Reading an antibody interface on an S1 motif protein

A phenylalanine beside a proline in a surface loop is the most distinctive residue of the site studied here. The target is an S1 motif domain-containing protein from Pseudonocardia, and the binder is an antibody Fv.

Target sequence: MSEPHRSTPEQAWQQFLTDQCGRAPIEGVVTSVVPFGAFVRLGGGVDGILHISEWAREPQPGEIVTVRIIALDLTRRRVGLTTA

Starting design: VH: EVQLVESGGGLVQPGRSLRLSCTASGFTFSDYSMSWVRQAPGKGLEWVAEIRNKKKSYHTEYAESVKGRFTISRDDSKSIVYLQMNSLRTEDTALYYCTRVDYGHGLSSDFKRGAMDVWGKGTTVTVSS VL: DIQMTQSPSSVSASVGDRVTITCRASQSIDKDLNWYQQKPGKAPKLLIYAADRLESGVPSRFSGSGSGTDFTLTISSLQPEDFASYFCQQTWSYPVTFGGGTKVEME

Backbone model:
């Protein structure tokens, strides 16, 4: 199976997230706190989920948090997060 | 074998109290949140109460219809969930299910998000004059 | 509170039919929607979690879809053991709420 050439903005963004997984901390804004964790807006139209098991304390909506990407679901434009 | 067994149901008069118990086995009880869901005869499902695990400080939430009258609690050392039901009303008549609530373990964006993945067989509460 | 409107309330179907059940949330719940099957005299059983993830041991003829407010459960080829009631449930916010149920019965 040949690898498609990835030149679209979406494909480039997917590669960026893949390269960032498990690496440097990034900042995001908490958008919602729900029973299983928090949704965090990371920029570029990507939301992350900070699961309750991965946070040091419960964040509040609107709070800026420093996180790392630990899991990817690029087809849903969503990533799993942990506290940095 | 993962199992939840409810007990303590019965026939009681309005205004009386009843305590339900739910004994869990076959899994690490302290890792899970627990809930009660009731079903009136011939009707749908109604969430009653939830108690979170230790990581969420055993936080509790209640349906408005039972708030102030019912108390959910748990004993992790015995793997038991309780529902203390005070000031019972005829509209509390239902089959009461104990459920295990799975919020997942957060290394994936596709965890269960609070699904009730284990149910007991239920215990019947009838509130009648 | 988030209301879950489930339709239809009942459907008559035959073995082999494709059955689609819908569930609408009164506000966005992302993918925090679960589907349960309940046979007469039995406890509910989890089928689908997170809108579209199949629970272990559930046949692949069951599928879920949707995000936000509109969700569907599809049985691609109805089997005799699939005659039952089906409920959706949101877990986005407390109180947890269920849809009113859909009874799938033999034509």
């Amino acid at each position: 199976m040949s690898e498609p050439h990835r030149s679209t903005p979406e494909q480039a963004w997917q590669q960026f997230l893949t390269d960032q997984c498990g690496r440097a901390p990034i900042e995001g804004v908490v958008t919602s706190v729900v029973p299983f964790g928090a949704f965090v807006r990371l920029g570029g139209g990507v939301d992350g989920i900070l699961h309750i098991s991965e946070w040091a304390r419960e964040p509040q909506p609107g709070e800026i948090v420093t996180v790392r990407i630990i899991a990817l679901d690029l087809t849903r434009r969503r990533v799993g997060l942990t506290t940095a | 074998e993962v199992q939840l067994v409810e007990s303590g149901g019965g026939l009681v008069q309005p205004g009386r109290s009843l305590r339900l118990s739910c004994t869990a086995s076959g899994f690490t009880f302290s890792d899970y949140s627990m809930s009660w869901v009731r079903q009136a005869p011939g009707k749908g499902l109604e969430w009653v109460a939830e108690i979170r695990n230790k990581k969420k400080s055993y936080h509790t939430e209640y349906a408005e219809s039972v708030k102030g009258r019912f108390t959910i609690s748990r004993d992790d050392s015995k793997s038991i969930v309780y529902l203390q039901m005070n000031s019972l009303r005829t509209e509390d008549t239902a089959l009461y299910y104990c459920t295990r609530v799975d919020y997942g373990h957060g290394l994936s964006s596709d965890f269960k998000r609070g699904a009730m993945d284990v149910w007991g067989k239920g215990t019947t509460v009838t509130v009648s004059s | 509170d988030i209301q879950m409107t489930q339709s239809p309330s009942s459907v008559s179907a035959s073995v082999g039919d494709r059955v689609t059940i819908t569930c609408r949330a009164s506000q966005s719940i992302d993918k925090d929607l679960n589907w349960y099957q309940q046979k007469p005299g039995k406890a509910p059983k989890l089928l689908i979690y997170a809108a579209d993830r199949l629970e272990s041991g559930v046949p692949s003829r069951f599928s879920g879809s949707g995000s936000g407010t509109d969700f569907t459960l599809t049985i691609s080829s109805l089997q005799p053991e699939d005659f039952a009631s089906y409920f959706c449930q949101q877990t986005w916010s407390y109180p947890v709420t269920f849809g009113g149920g859909t009874k799938v019965e033999m034509e």

Every verdict on binding is a prediction from a modeled interface, and no structure or outcome is measured. Binder residues are marked VH or VL and numbered sequentially along each chain; unmarked residues are the target's. Each trial is compared with the parent, the best design so far.

Is there any binding benefit from VH D110K + VL D30F? None; the pair is a predicted liability. It reverses a charge in CDR-H3 and trades a CDR-L1 acid for an aromatic ring. Neither the starting design nor this variant has a reliable position on the target, so contacts cannot explain the result.

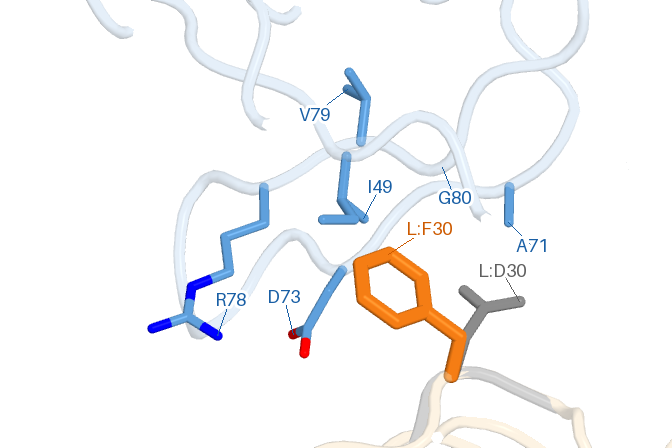
VL D30F near target Ile49, Asp73 and Arg78, with the old binder laid onto the new pose, the old side chain gray, the new one orange and the target blue. The close-ups each come from a single predicted structure, whose polar contacts are dashed; some don't hold up in repeat predictions, and the text doesn't count them.

Would the VL D30W variant be preferred over the parent for engaging the target? No, the parent is predicted to bind better. This time the CDR-L1 acid alone gives way to a bulky ring. Lost charge or added size could be responsible, but the binding geometry remains uncertain.

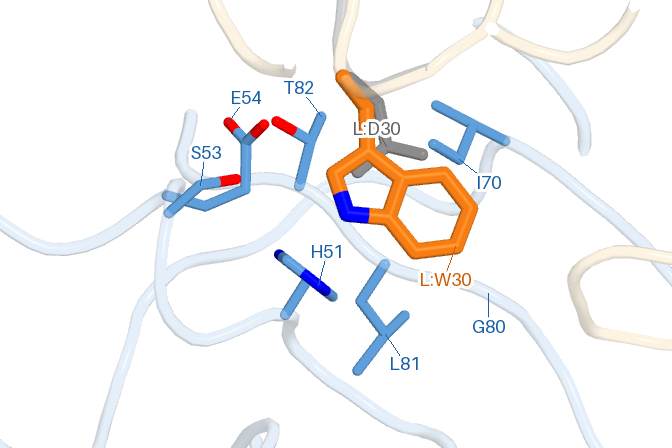
VL D30W near target His51, Glu54 and Ile70, with the old binder laid onto the new pose.

Does VH G106N reduce how well the binder holds onto the target? Yes, the predicted hold is reduced. Glycine allows backbone turns that other residues find harder, which may matter in CDR-H3, though there are no dependable contacts to support that idea.

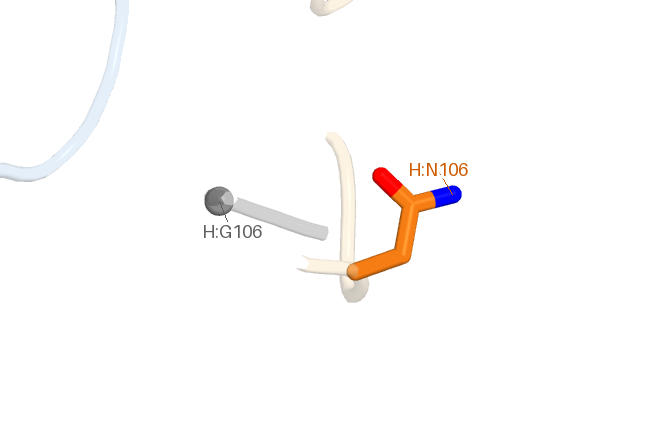
VH G106N, with the old binder laid onto the new pose and no target residue close enough to draw.

What does VH Y103F + VH F111I do to affinity? Predicted affinity decreases. CDR-H3 loses a hydroxyl at one position and an aromatic ring at another. With placement still unsettled, neither loss can be singled out, and the starting design remains the parent.

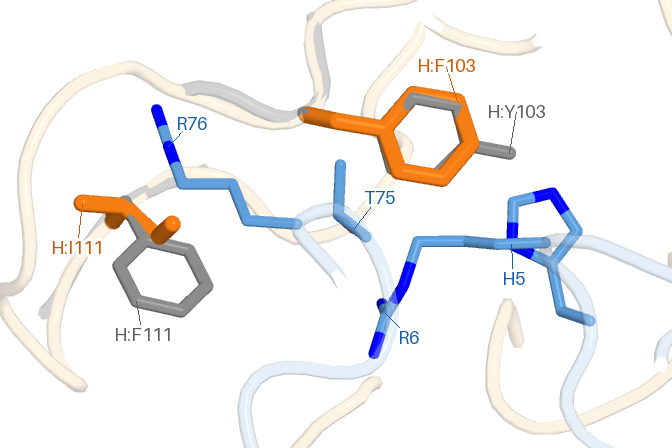
VH Y103F + VH F111I near target His5, Arg6, Thr75 and Arg76, with the old binder laid onto the new pose.

Is binding preserved in the VH H105S + VH D110N variant? It is predicted to be preserved and improved. With a smaller side chain and one less acid in CDR-H3, the binder now takes a credible pose. VH Ser105 only grazes His51 and Ser53, and VH Asn110 has no lasting partner, so the benefit may come through loop shape. Both mutations are carried forward.

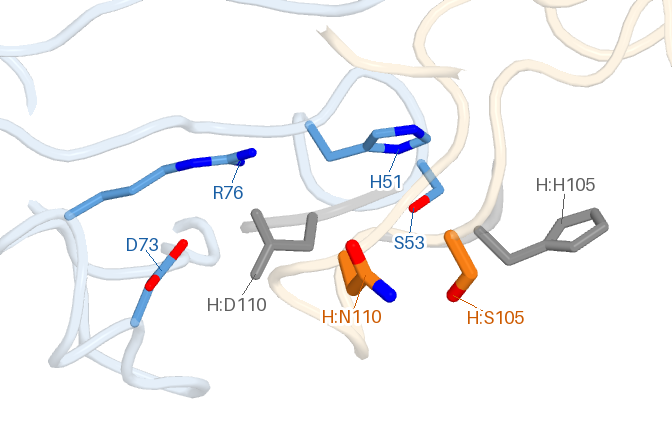
VH H105S + VH D110N with target His51, Ser53, Asp73 and Arg76.

Does VH Y103L + VL T91V hurt or help binding? It hurts badly in the prediction. In the parent, VH Tyr103 lies against the loop residues Pro35 and Phe36 while its backbone hydrogen bonds to His51, and VL Thr91 in CDR-L3 just brushes Pro35. The variant cannot be placed reliably. Losing the flat aromatic face is the likelier cause, but the two mutations are not separated.

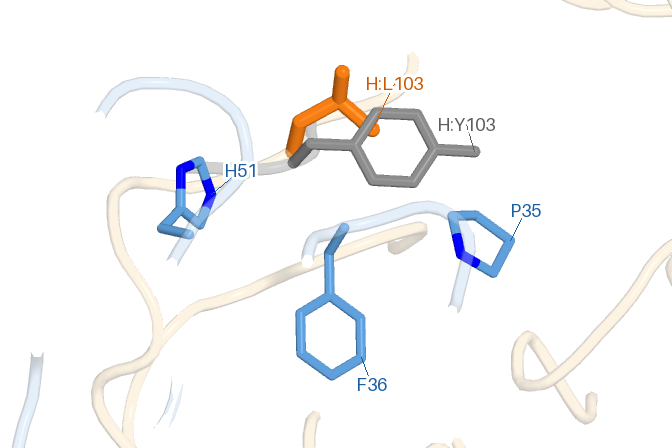
VH Y103L laid onto the earlier pose, with target Pro35, Phe36 and His51.

Does VH R52Y bring any binding benefit? None; it is modeled as a liability. VH Arg52 in CDR-H2 hydrogen bonds to the backbone of Pro35, and with tyrosine the pose becomes doubtful. A long, flexible donor probably reaches that backbone in a way a rigid ring cannot.

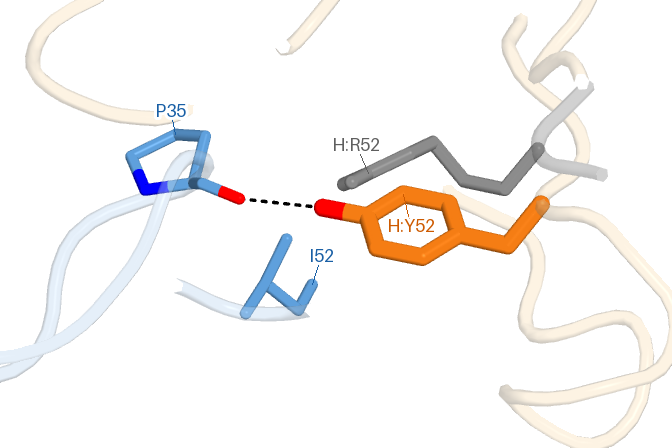
VH R52Y with target Pro35 and Ile52.

Would VH K56W be preferred over the parent? No, the parent is expected to bind far better. VH Lys56, also in CDR-H2, rests against Ile52 and forms a salt bridge with Glu58. Tryptophan offers neither a slender chain nor a positive tip, which may be why the variant finds no settled pose.

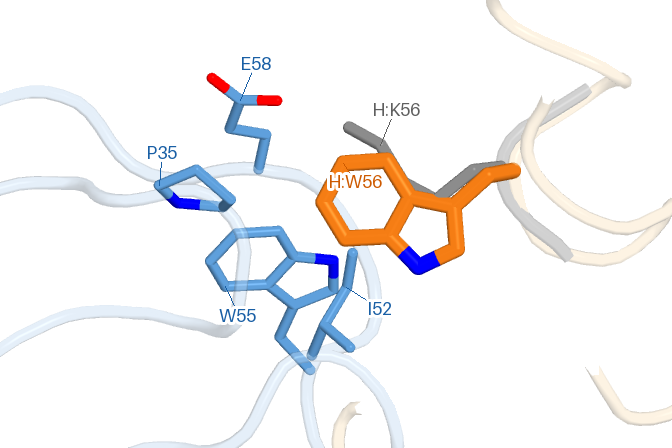
VH K56W laid onto the earlier pose, with target Ile52, Trp55 and Glu58.

Does VH R52Q + VL D30E + VL D52Y loosen the binder's hold? Yes, the computed hold is greatly reduced. Three polar links are altered together: VH Arg52 to the Pro35 backbone, the salt bridge from VL Asp30 to Arg78, and another from VL Asp52 in CDR-L2 to Arg76. No trustworthy pose remains, and the blame cannot be divided.

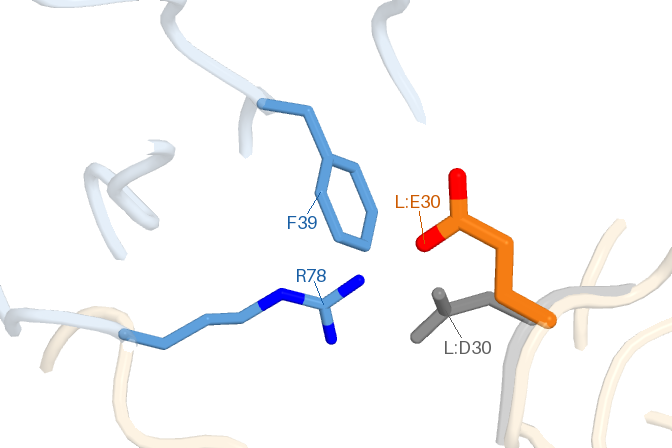
VL D30E laid onto the earlier pose, with target Phe39 and Arg78.

How does VH R113K affect affinity? Predicted affinity falls sharply. VH Arg113 in CDR-H3 presses against Phe36, despite lying near the like charges of Arg76 and Arg78. Lysine keeps the charge, yet the pose becomes uncertain. This suggests that arginine's shape matters, perhaps because its flat guanidinium group suits an aromatic neighbor.

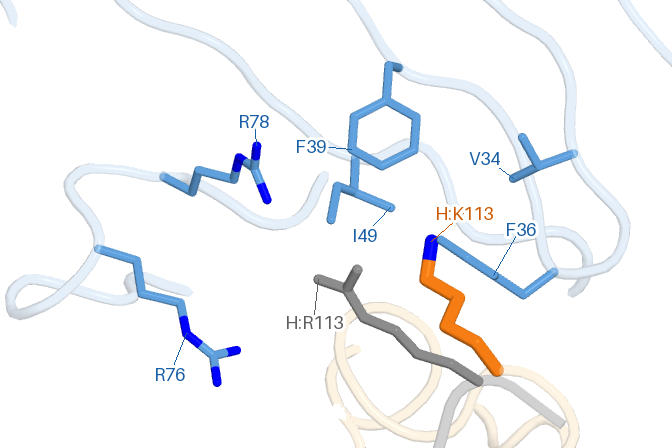
VH R113K laid onto the earlier pose, with target Phe36, Arg76 and Arg78.

Is binding preserved with VL D32A? Yes, and it is predicted to improve. Both side chains at this CDR-L1 position touch Phe36, but a methyl group plausibly suits the ring better than a carboxylate, which is costly to take out of water. Elsewhere, VH Lys56 exchanges its Glu58 salt bridge for a hydrogen bond to the Ile52 backbone, and VH Gly106 loses its backbone bonds to His51 and Ser53. The mutation joins the parent.

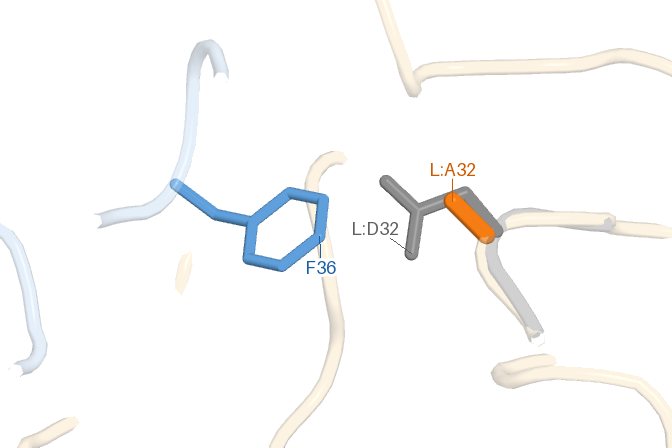
VL D32A with target Phe36.

Does VH L107I + VL D30S help or hurt? It hurts predicted binding greatly. VH Leu107 in CDR-H3 makes only glancing contact with Ala71, whereas VL Asp30 sits against Phe39 and pairs with Arg78. The variant has no clear placement. The missing acid is a reasonable suspect, although isoleucine's branching near the backbone could also disturb CDR-H3.

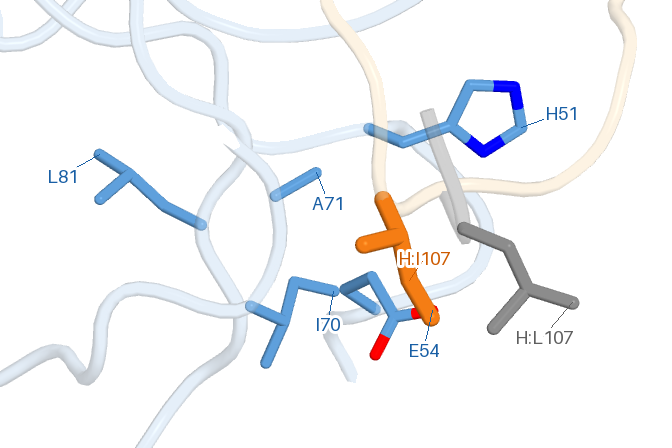
VH L107I laid onto the earlier pose, with target His51, Ile70 and Ala71.

Is there any binding benefit from VH G104H? No benefit and no harm are predicted. The backbone of VH Gly104 hydrogen bonds to His51, while the new histidine merely skims that residue. VH Lys56 also lets go of Ile52 and regains Glu58. These changes may roughly cancel, and the parent keeps its glycine.

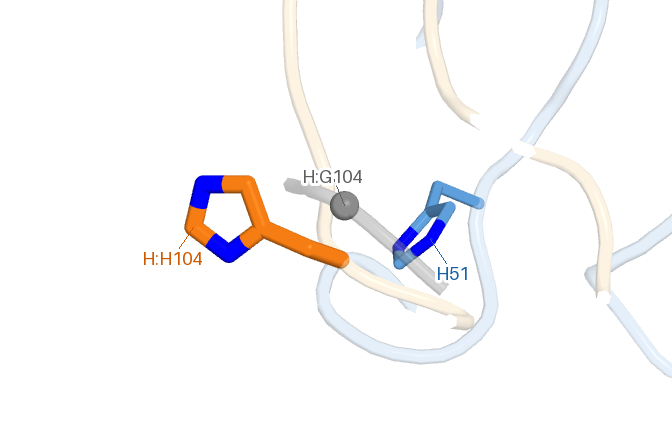
VH G104H with target His51.

Would the VL D52E + VL S93W variant engage the target better than the parent? No, the parent's modeled binding is far better. Glutamate lengthens the acid that pairs with Arg76, and tryptophan adds bulk in CDR-L3 where VL Ser93 lightly meets Pro35. Either a misaligned salt bridge or crowding could explain why the pose is no longer dependable.

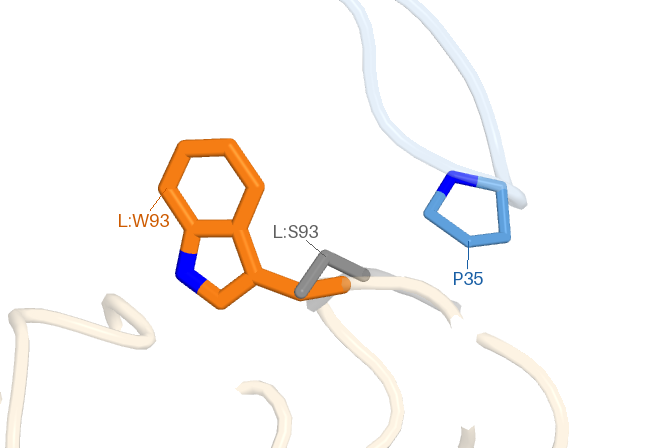
VL S93W laid onto the earlier pose, with target Pro35.

Does VH G104K + VH N110Y + VL D30F weaken the hold on the target? Yes, the predicted hold is much weaker. In this parent, VH Gly104 hydrogen bonds to His51 and VH Asn110 to Arg76, while VL Asp30 bridges to Arg78. The variant puts all of these at risk and adds net positive charge against a site bearing arginines. Its pose is too uncertain to show which matters most.

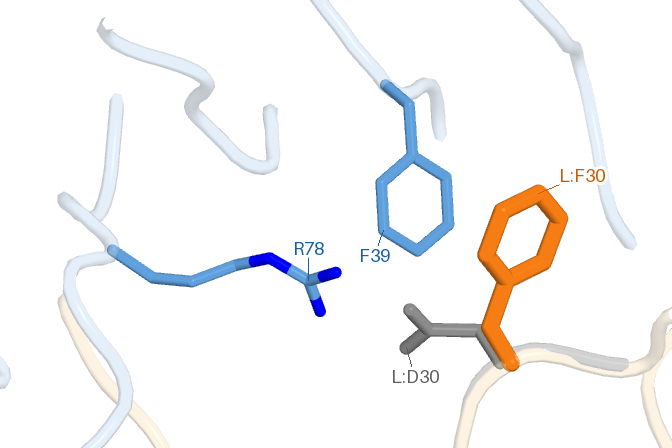
VL D30F laid onto the earlier pose, with target Phe39 and Arg78.

What is the effect of VL K31D on affinity? Predicted affinity increases. VL Lys31 in CDR-L1 lies against Arg76, positive beside positive. Aspartate keeps the contact and forms a salt bridge, so turning repulsion into attraction is the likely explanation. In addition, VH Tyr103 reaches Ile52, VL Trp92 meets Phe36, and VH Lys56 hydrogen bonds to the Trp55 backbone. This variant becomes the parent.

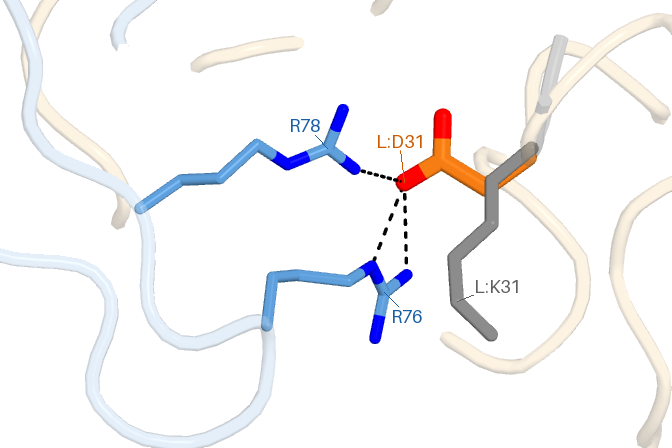
VL K31D with target Arg76 and Arg78.

Is binding preserved in the VL D30L variant? No, it is predicted to be reduced. Leucine still rests on Phe39, as aspartate does, but cannot form the salt bridge with Arg78, and VH Tyr103 slips away from Ile52. Since the local packing survives, charge appears to be what this position contributes. That fits the poorer showing of every variant that removes this acid.

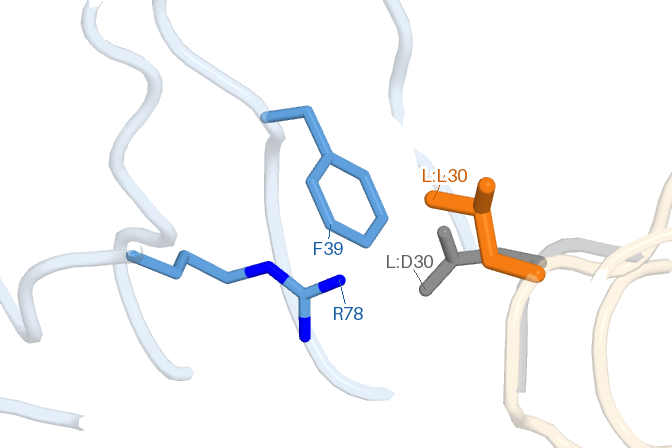
VL D30L with target Phe39 and Arg78.

Does VH S108Q + VH N110D + VL R53I hurt or help binding? It helps, according to the prediction. VH Ser108 gives up a hydrogen bond to the Leu72 backbone. Replacing VL Arg53 in CDR-L2 removes a salt bridge with Asp73, but also a positive charge near Arg76. VH position 110 has no steady partner before or after, and neither of the other new residues has one. Meanwhile, VH Gly106 recovers its backbone bonds to His51 and Ser53, VH Leu107 settles against Ile70, and VH Lys56 loses its bond to Trp55. Less repulsion and a better seated CDR-H3 may outweigh the losses, though no single mutation can take the credit. All three are kept.

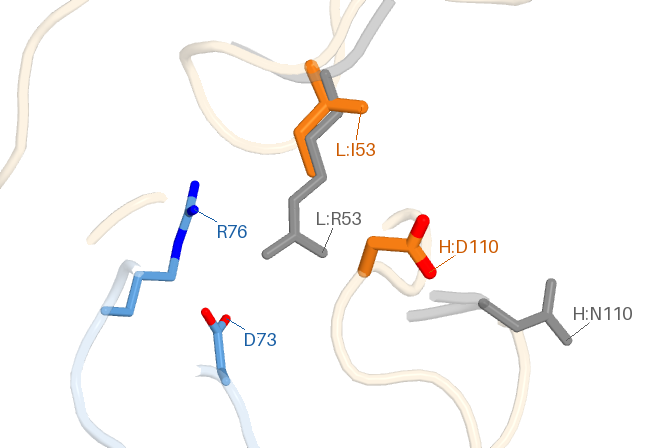
VL R53I + VH N110D with target Asp73 and Arg76.

That variant is the best of the series, with a confidently modeled interface and far better predicted binding than the start. It carries VH H105S + VH S108Q + VL K31D + VL D32A + VL R53I, and VH position 110 is back to its original aspartate.

Best design: VH: EVQLVESGGGLVQPGRSLRLSCTASGFTFSDYSMSWVRQAPGKGLEWVAEIRNKKKSYHTEYAESVKGRFTISRDDSKSIVYLQMNSLRTEDTALYYCTRVDYGSGLQSDFKRGAMDVWGKGTTVTVSS VL: DIQMTQSPSSVSASVGDRVTITCRASQSIDDALNWYQQKPGKAPKLLIYAADILESGVPSRFSGSGSGTDFTLTISSLQPEDFASYFCQQTWSYPVTFGGGTKVEME

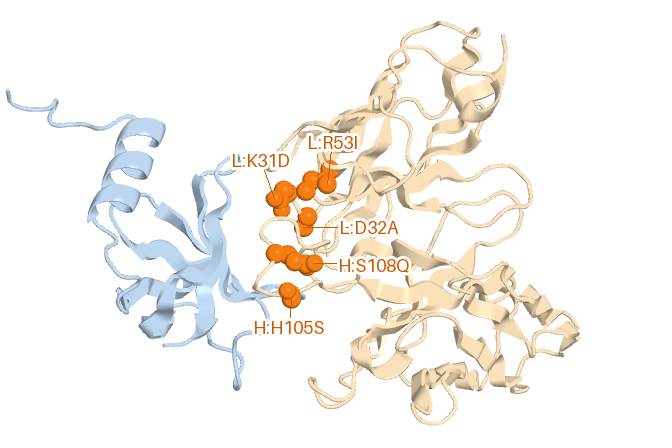
The whole final complex, with the target pale blue, the binder pale orange and the side chains that differ from the start as orange spheres.

What, then, does this target want from a binder? Around Pro35 and Phe36, the predictions favor flat or nonpolar surfaces. VH Tyr103, VH Phe111, VH Arg113 and the small VL Ala32 gather around Phe36, while VL Tyr94 covers Pro35 and VL Trp92 lies over the strand residues Ser32, Val34 and Phe39. Single mutations support arginine over lysine at VH 113 and alanine over aspartate at VL 32; the case for the aromatic rings rests on modeled contacts and, for the VH pair, on combined mutations.

Facing Arg76 and Arg78, the predictions favor aspartates at VL 30, 31 and 52. Along His51, Ile52 and Ser53, they favor glycine at VH 106, whose backbone supplies hydrogen bonds, and a slender lysine at VH 56. A long hydrogen bond donor, VH Arg52, ties CDR-H2 to the Pro35 backbone.

They argue against a positive VL side chain beside Arg76, an acid pressed onto Phe36, hydrophobic replacements for VL Asp30, and bulky rings at VH 52 or 56. Nor does every polar contact need protecting: predicted binding can improve when a salt bridge is lost, apparently when the same change leaves the phenylalanine or the arginines with more suitable neighbors.